Engineer: The target is a DUF6894 domain-containing protein from Methylobacterium: MTARVYRFHCTDGHVAIIDTLGVRVPSETQLWAFAEQAARLAMERVGRGLDWSDWIVDVHDPRGRRALTLAFKDVRAVVPAPLAA

The starting design is an 84-residue minibinder: NLKFDRPFLKRFLKQVSRKYFGGEDGDFEIEKEVDDEEIEEVVREVRRILRRMRRRRGRRRIRLRFSKLNPDGNGNQIIIRVEQ

The predicted pose of the binder on its target:
């Protein structure tokens, strides 16, 4: 199993946030989770109060081919660990 | 060792052109928020892509503003924003 560098761009067709560095992903089965994290980071860094409803994460493989798209509206919140009580 | 994801840029620019020009007419005006080597490289690629796109000159102008996200950290993210 060989890790590959994927790029996690974010866009709503009006604004683009370009991932110029990329992210090393160990397995293709992890792309969804990495895409969710990319969306969360974009919202944190730009502003959670903005309207993100038309945004997607556009995931590209090392050759620039689309591997996955994830709508920001489909990003799940980080689930807190269950309380031990 | 690709420095740029040219297919993403091309798709984004085609999408913007279709949305704001209907895919036929219009000019893009490029504005850079700061002097930056990475922004210059991306702008150069955007100009190359725009030259290859089939378009006719029109009276409509769409501004593409280039900036960096998080300039104090590992700021390898570039923002392109359409402004009218």
């Amino acid at each position: 199993m060989t890790a590959r560098v994927y790029r996690f761009h974010c866009t709503d067709g009006h604004v683009a946030i370009i991932d110029t560095l990329g992210v090393r992903v160990p397995s293709e089965t992890q792309l969804w989770a990495f895409a969710e994290q990319a969306a969360r980071l974009a919202m944190e860094r730009v502003g959670r109060g903005l309207d993100w409803s038309d945004w997607i994460v556009d995931v590209h493989d090392p050759r620039g081919r689309r591997a996955l798209t994830l709508a920001f509206k489909d990003v799940r919140a980080v689930v807190p660990a269950p309380l031990a009580a | 060792n690709l420095k740029f994801d040219r297919p993403f840029l091309k798709r984004f620019l085609k999408q913007v052109s279709r949305k704001y020009f209907g895919g036929e007419d219009g000019d893009f005006e490029i504005e850079k928020e700061v002097d930056d080597e990475e922004i210059e490289e991306v702008v150069r690629e955007v100009r190359r892509i725009l030259r290859r796109m089939r378009r006719r000159r029109g009276r409509r102008r769409i501004r593409l503003r280039f900036s960096k996200l998080n300039p104090d950290g590992n700021g390898n993210q570039i923002i392109i924003r359409v402004e009218q």

How does it sit?

Analyst: Its third strand pairs with a target strand, the backbones of binder Ile78, Ile80 and Val82 hydrogen-bonding to target Ile18, Ala16 and His14. Its first helix lies across the target's sheet, and a loop reaches the target's helical Arg45 and Val46. Every structure and binding effect here is a model's prediction, with no assay behind it.

Engineer: Phe12, in the binder's first helix, rests on target Gly13, His14, Val15 and Ala16. Is binding worse or better with Phe12Ala?

Analyst: Far worse, the model predicts. Alanine keeps no steady target contact, and binder Leu69 loses target Val46. A methyl group probably cannot cover the surface the ring did.

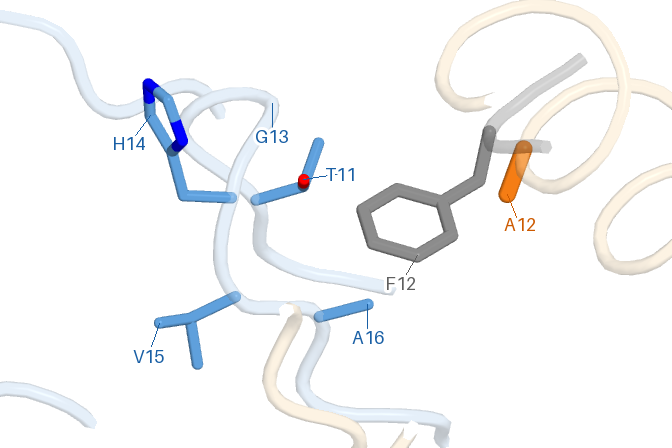
Phe12Ala beside target Thr11 and Gly13 to Ala16, with the old side chain gray, the new one orange and target residues blue. Dashes in these pictures mark polar contacts in a single prediction; the text follows the consensus of the predictions, so the two can differ.

Engineer: Binder Pro7, in the same helix, touches target Gly64, while Gln77 on the third strand touches target Ile17. Tell me if Pro7Lys with Gln77Arg compromises binding.

Analyst: Yes, predicted binding is severely compromised, and the mutant has no reliable placement. Added positive charge near target Arg45 might hurt, as might losing proline's rigidity, but the mutations cannot be separated.

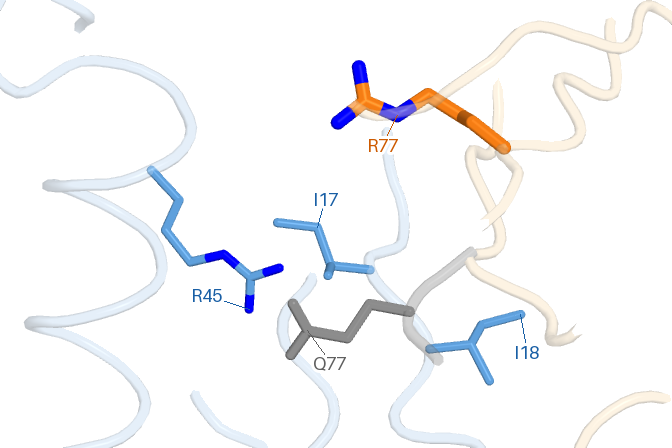
Gln77Arg overlaid on the earlier design's pose, with target Ile17, Ile18 and Arg45.

Engineer: Next is Phe12Glu with Asn70Thr, changing that ring and a loop residue touching target Arg45. Relative to the incumbent, would they be expected to raise or lower binding?

Analyst: They are predicted to lower it sharply. No dependable pose emerges. Burying a carboxylate in the ring's place is probably costly, though Asn70Thr may contribute.

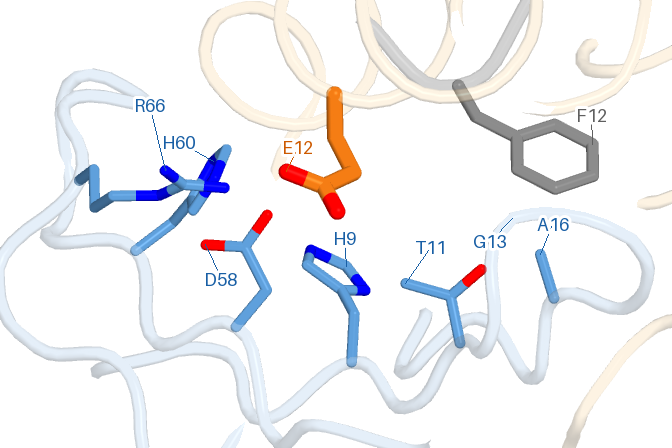
Phe12Glu overlaid on the earlier design's pose, with target residues including Thr11, Gly13, Ala16 and Asp58.

Engineer: Glu38, in the binder's second helix, grazes target Thr20. Binder Ile78 also touches Thr20, besides pairing with Ile18. Is binding worse or better with Glu38Leu and Ile78Val?

Analyst: Better, by prediction, so this mutant becomes the incumbent. Leu38 settles against Thr20, while the shorter Val78 gives up that contact and keeps the backbone pairing. A nonpolar neighbor may suit threonine's methyl group better than a carboxylate, but neither mutation can take the credit alone.

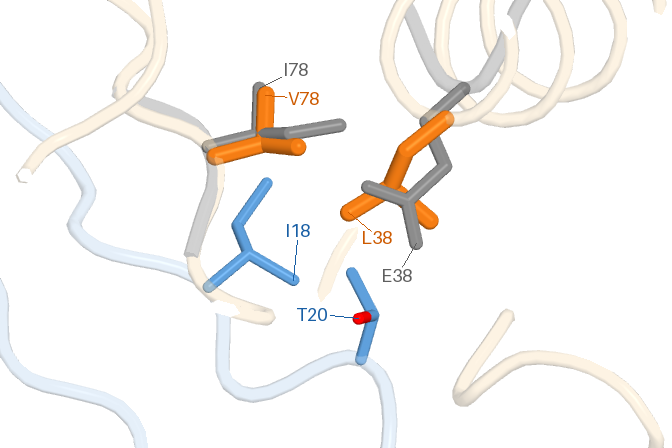
Ile78Val and Glu38Leu beside target Ile18 and Thr20.

Engineer: Arg11, in the binder's first helix, forms a salt bridge with target Asp58 and a hydrogen bond with His60, close to Arg66. Tell me if Arg11Ser compromises binding.

Analyst: No, predicted binding is intact, and the incumbent stays. Serine merely brushes Arg66, and binder Arg81 loses target Val15. Relief from repulsion between the arginines may offset the lost bonds.

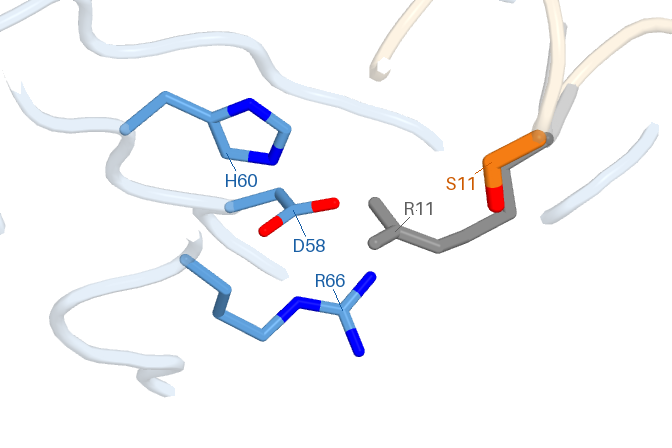
Arg11Ser with target Asp58, His60 and Arg66.

Engineer: Arg81, on the binder's third strand, lies against target Val15. Would Arg81Gln be expected to raise or lower binding?

Analyst: The prediction is a steep drop, with no trustworthy pose. The contacts don't explain it, since the previous mutant loses the Val15 contact at no apparent cost.

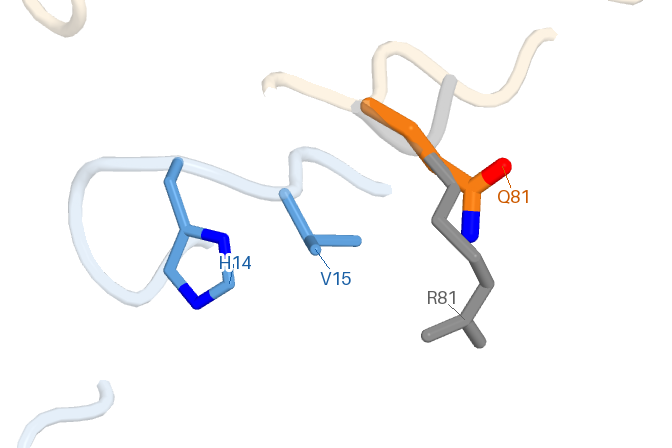
Arg81Gln beside target His14 and Val15.

Engineer: Phe8, in the binder's first helix, contacts target His9, Thr11, Ala16, Ile18, Asp58 and His60. Is binding worse or better with Phe8Thr plus Arg81Val?

Analyst: Much worse in the model, which cannot place it convincingly. Threonine probably leaves the ring's broad footprint unfilled. But changing Arg81 alone is already damaging, so this doesn't isolate Phe8's importance.

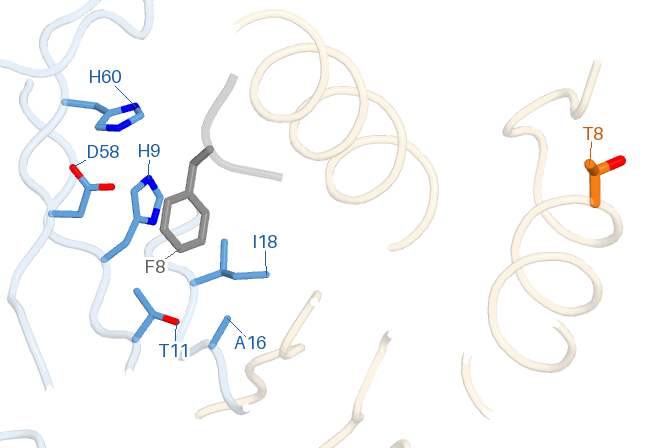
Phe8Thr overlaid on the earlier design's pose, with target His9, Thr11, Ala16, Ile18, Asp58 and His60.

Engineer: Lys19, in the binder's first helix, skims target His14, and the loop's Leu69 leans on target Arg45. Tell me if Lys19Gln with Leu69Gln compromises binding.

Analyst: Yes, heavily, according to the prediction, and the docking becomes uncertain. Leucine may be needed against the hydrocarbon part of Arg45, though losing Lys19's charge could also matter.

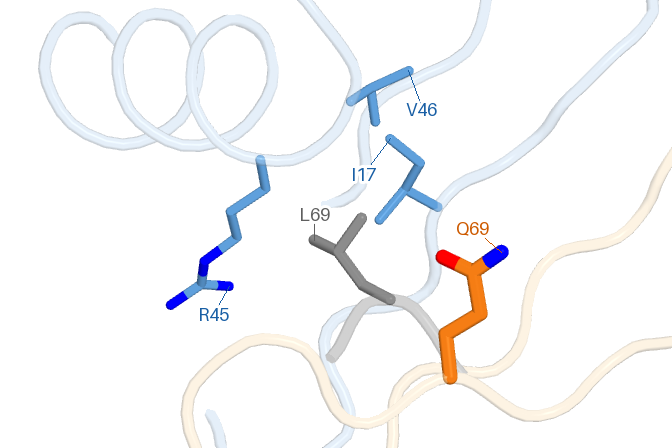
Leu69Gln with target Ile17, Arg45 and Val46.

Engineer: In the binder's first helix, Asp5 touches target Arg7 and hydrogen-bonds to His9 and His60, while Tyr20 hydrogen-bonds to target His14. Is Asp5Ser with Tyr20Trp predicted to raise or lower binding?

Analyst: Neither; it is expected to stay about the same, so the incumbent stands. Ser5 only grazes target Arg7, His9 and Asp19, while Trp20 rests on His14 without the hydrogen bond. Binder Leu2, Phe4 and Arg11 gain contacts with target Thr20, Arg63 and Arg66 respectively, and Phe8 loses His60. The lost hydrogen bonds seem dispensable, or the new packing compensates.

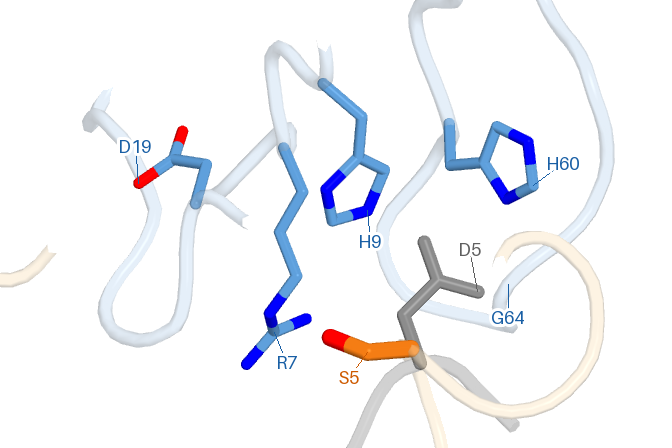
Asp5Ser with target Arg7, His9, Asp19, His60 and Gly64.

Engineer: Back to binder Phe12, over target Gly13 to Ala16. Is binding worse or better with Phe12Leu?

Analyst: Predicted to be far worse. Leucine reaches Gly13 and Ala16 but misses His14 and Val15. Together with the alanine result, that suggests the site needs a broad, flat ring rather than just a nonpolar group.

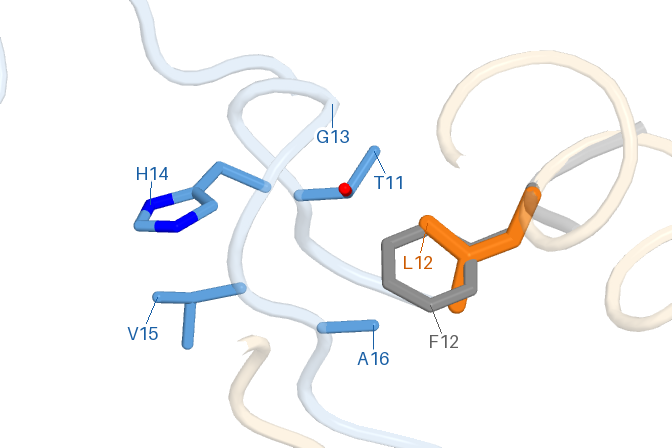
Phe12Leu with target Thr11 and Gly13 to Ala16.

Engineer: Tell me if Asp5Leu, replacing the binder's aspartate beside target Arg7, His9 and His60, compromises binding.

Analyst: It doesn't; it strengthens predicted binding and becomes the incumbent. Leu5 gives up the histidine bonds and packs against target Ile18, which binder Leu9 releases. Binder Phe4 gains target Arg7, and Arg11 gains Arg66. Since the serine-containing mutant shows no gain, the benefit probably comes from nonpolar packing rather than simply removing the charge.

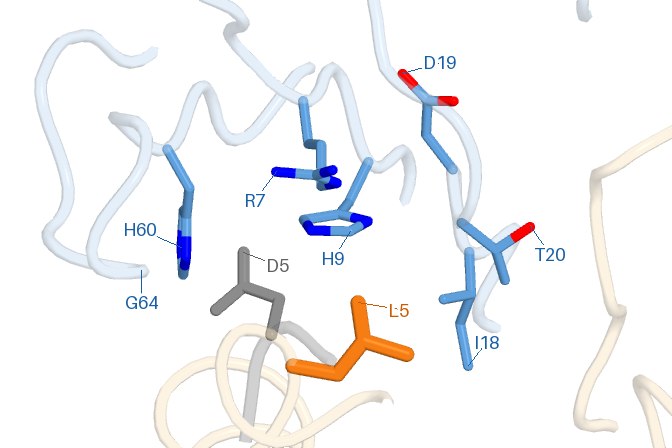
Asp5Leu with target residues including Arg7, His9, Ile18 and His60.

Engineer: Asp72, in a binder loop, has no steady target contact. Would Asp72Glu be expected to raise or lower binding?

Analyst: Neither, the model suggests. Glutamate keeps the charge and also finds no lasting partner, so the incumbent stays.

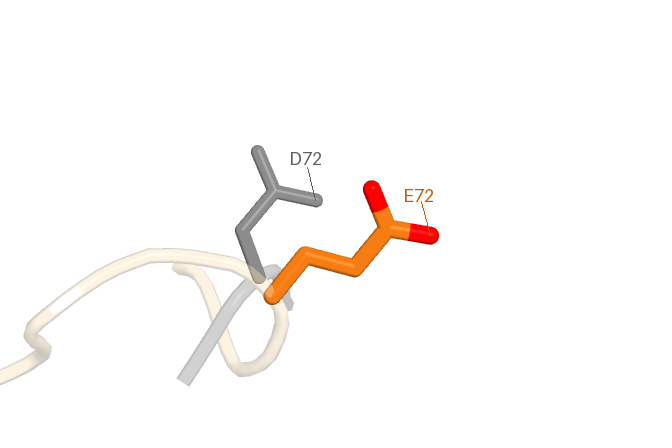
Asp72Glu, with no target residue close enough to draw.

Engineer: Is binding worse or better with Lys19Arg, where the binder's lysine skims target His14?

Analyst: Neither; the prediction is essentially unchanged. Arginine hydrogen-bonds to the backbone of target Asp12, but such a peripheral bond may be worth little in competition with water. It isn't carried forward.

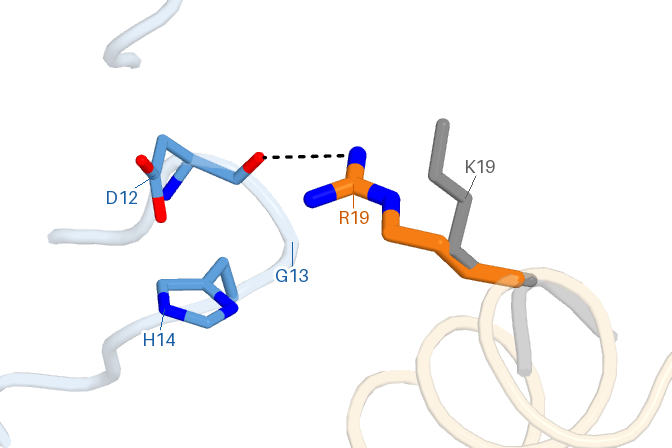
Lys19Arg with target Asp12, Gly13 and His14.

Engineer: Now Lys19Arg comes with Gly75Thr, at a binder loop position without steady target contact. Tell me if they compromise binding.

Analyst: No, modelled binding holds about level, and the incumbent remains. Thr75 hydrogen-bonds to target Arg45, and Arg19 now touches target Gly13. The new bond may only repay the cost of constraining a glycine position.

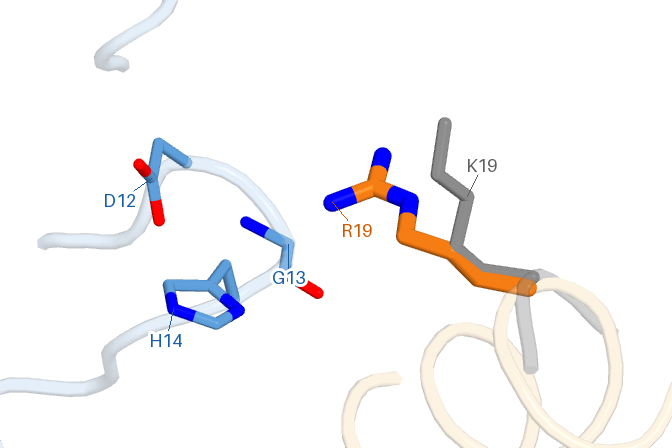
Lys19Arg in the mutant also carrying Gly75Thr, with target Asp12, Gly13 and His14.

Engineer: Binder Gln77 lies against target Ile17 and Ile18. Relative to the incumbent, is Gln77Leu with Lys19Arg predicted to raise or lower binding?

Analyst: Neither is expected, so they aren't kept. Leu77 touches target Ile17 and Asp19, and Arg19 rests on target His14. This looks like an exchange of contacts with little net gain.

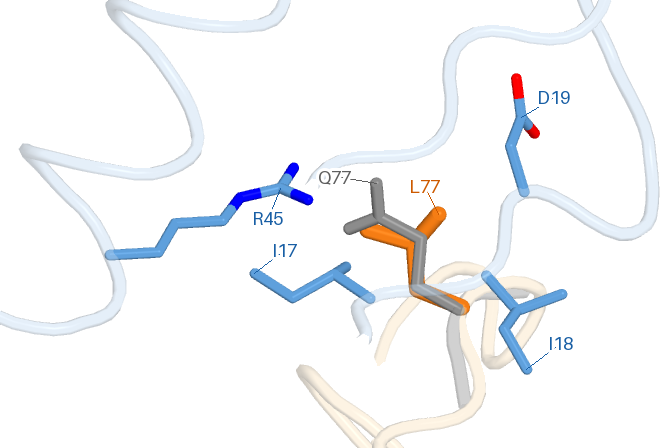
Gln77Leu with target Ile17, Ile18, Asp19 and Arg45.

Engineer: Ile79, on the binder's third strand, lightly contacts target Val15, Ala16 and Ile17. Is binding worse or better with Ile79Met and Lys19Arg?

Analyst: Neither; it is computed to be about equal, leaving the incumbent in place. Met79 packs against target Val15, Ile17 and Val46, while Arg19 only brushes His14. Binder Leu9 regains target Ile18, and Leu69 gains Ile17. Methionine's flexibility and weaker strand preference may cancel the extra packing.

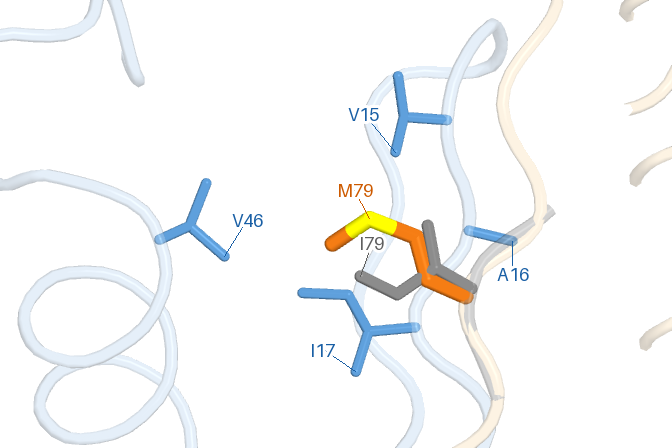
Ile79Met with target Val15, Ala16, Ile17 and Val46.

Engineer: Which design comes out best overall?

Analyst: The one carrying Asp5Leu, Glu38Leu and Ile78Val, with a confidently modelled interface and better predicted binding than the start: NLKFLRPFLKRFLKQVSRKYFGGEDGDFEIEKEVDDELIEEVVREVRRILRRMRRRRGRRRIRLRFSKLNPDGNGNQVIIRVEQ

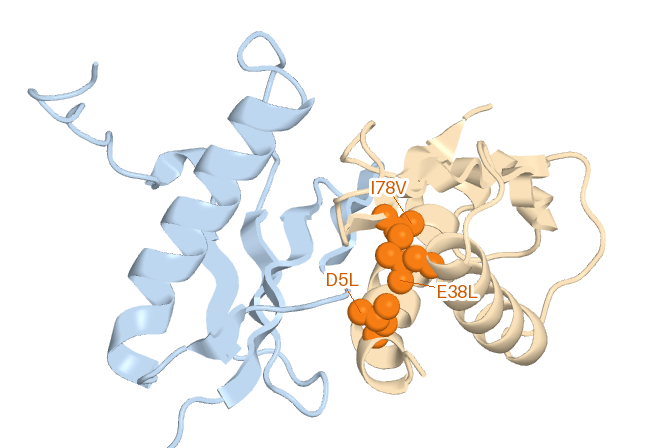
The final complex, with the target pale blue, the binder pale orange and side chains differing from the start as orange spheres.

Engineer: So what does this target want from a binder?

Analyst: The predictions favor backbone pairing through binder positions 78, 80 and 82, with nonpolar side chains alongside. They favor phenylalanine at 12 over target Gly13 to Ala16, leucine at 5 against target Ile18, and Leu38 with Val78 near target Thr20. Arg81 is worth keeping, though the reason is unclear. Phe8 and Leu69 also look worth keeping, but that evidence comes only from double mutants.

Avoid shrinking or charging position 12, and avoid combining Pro7Lys with Gln77Arg. Binder Arg11's salt bridge appears dispensable, and the added contacts at positions 19, 75 and 79 bring no predicted gain.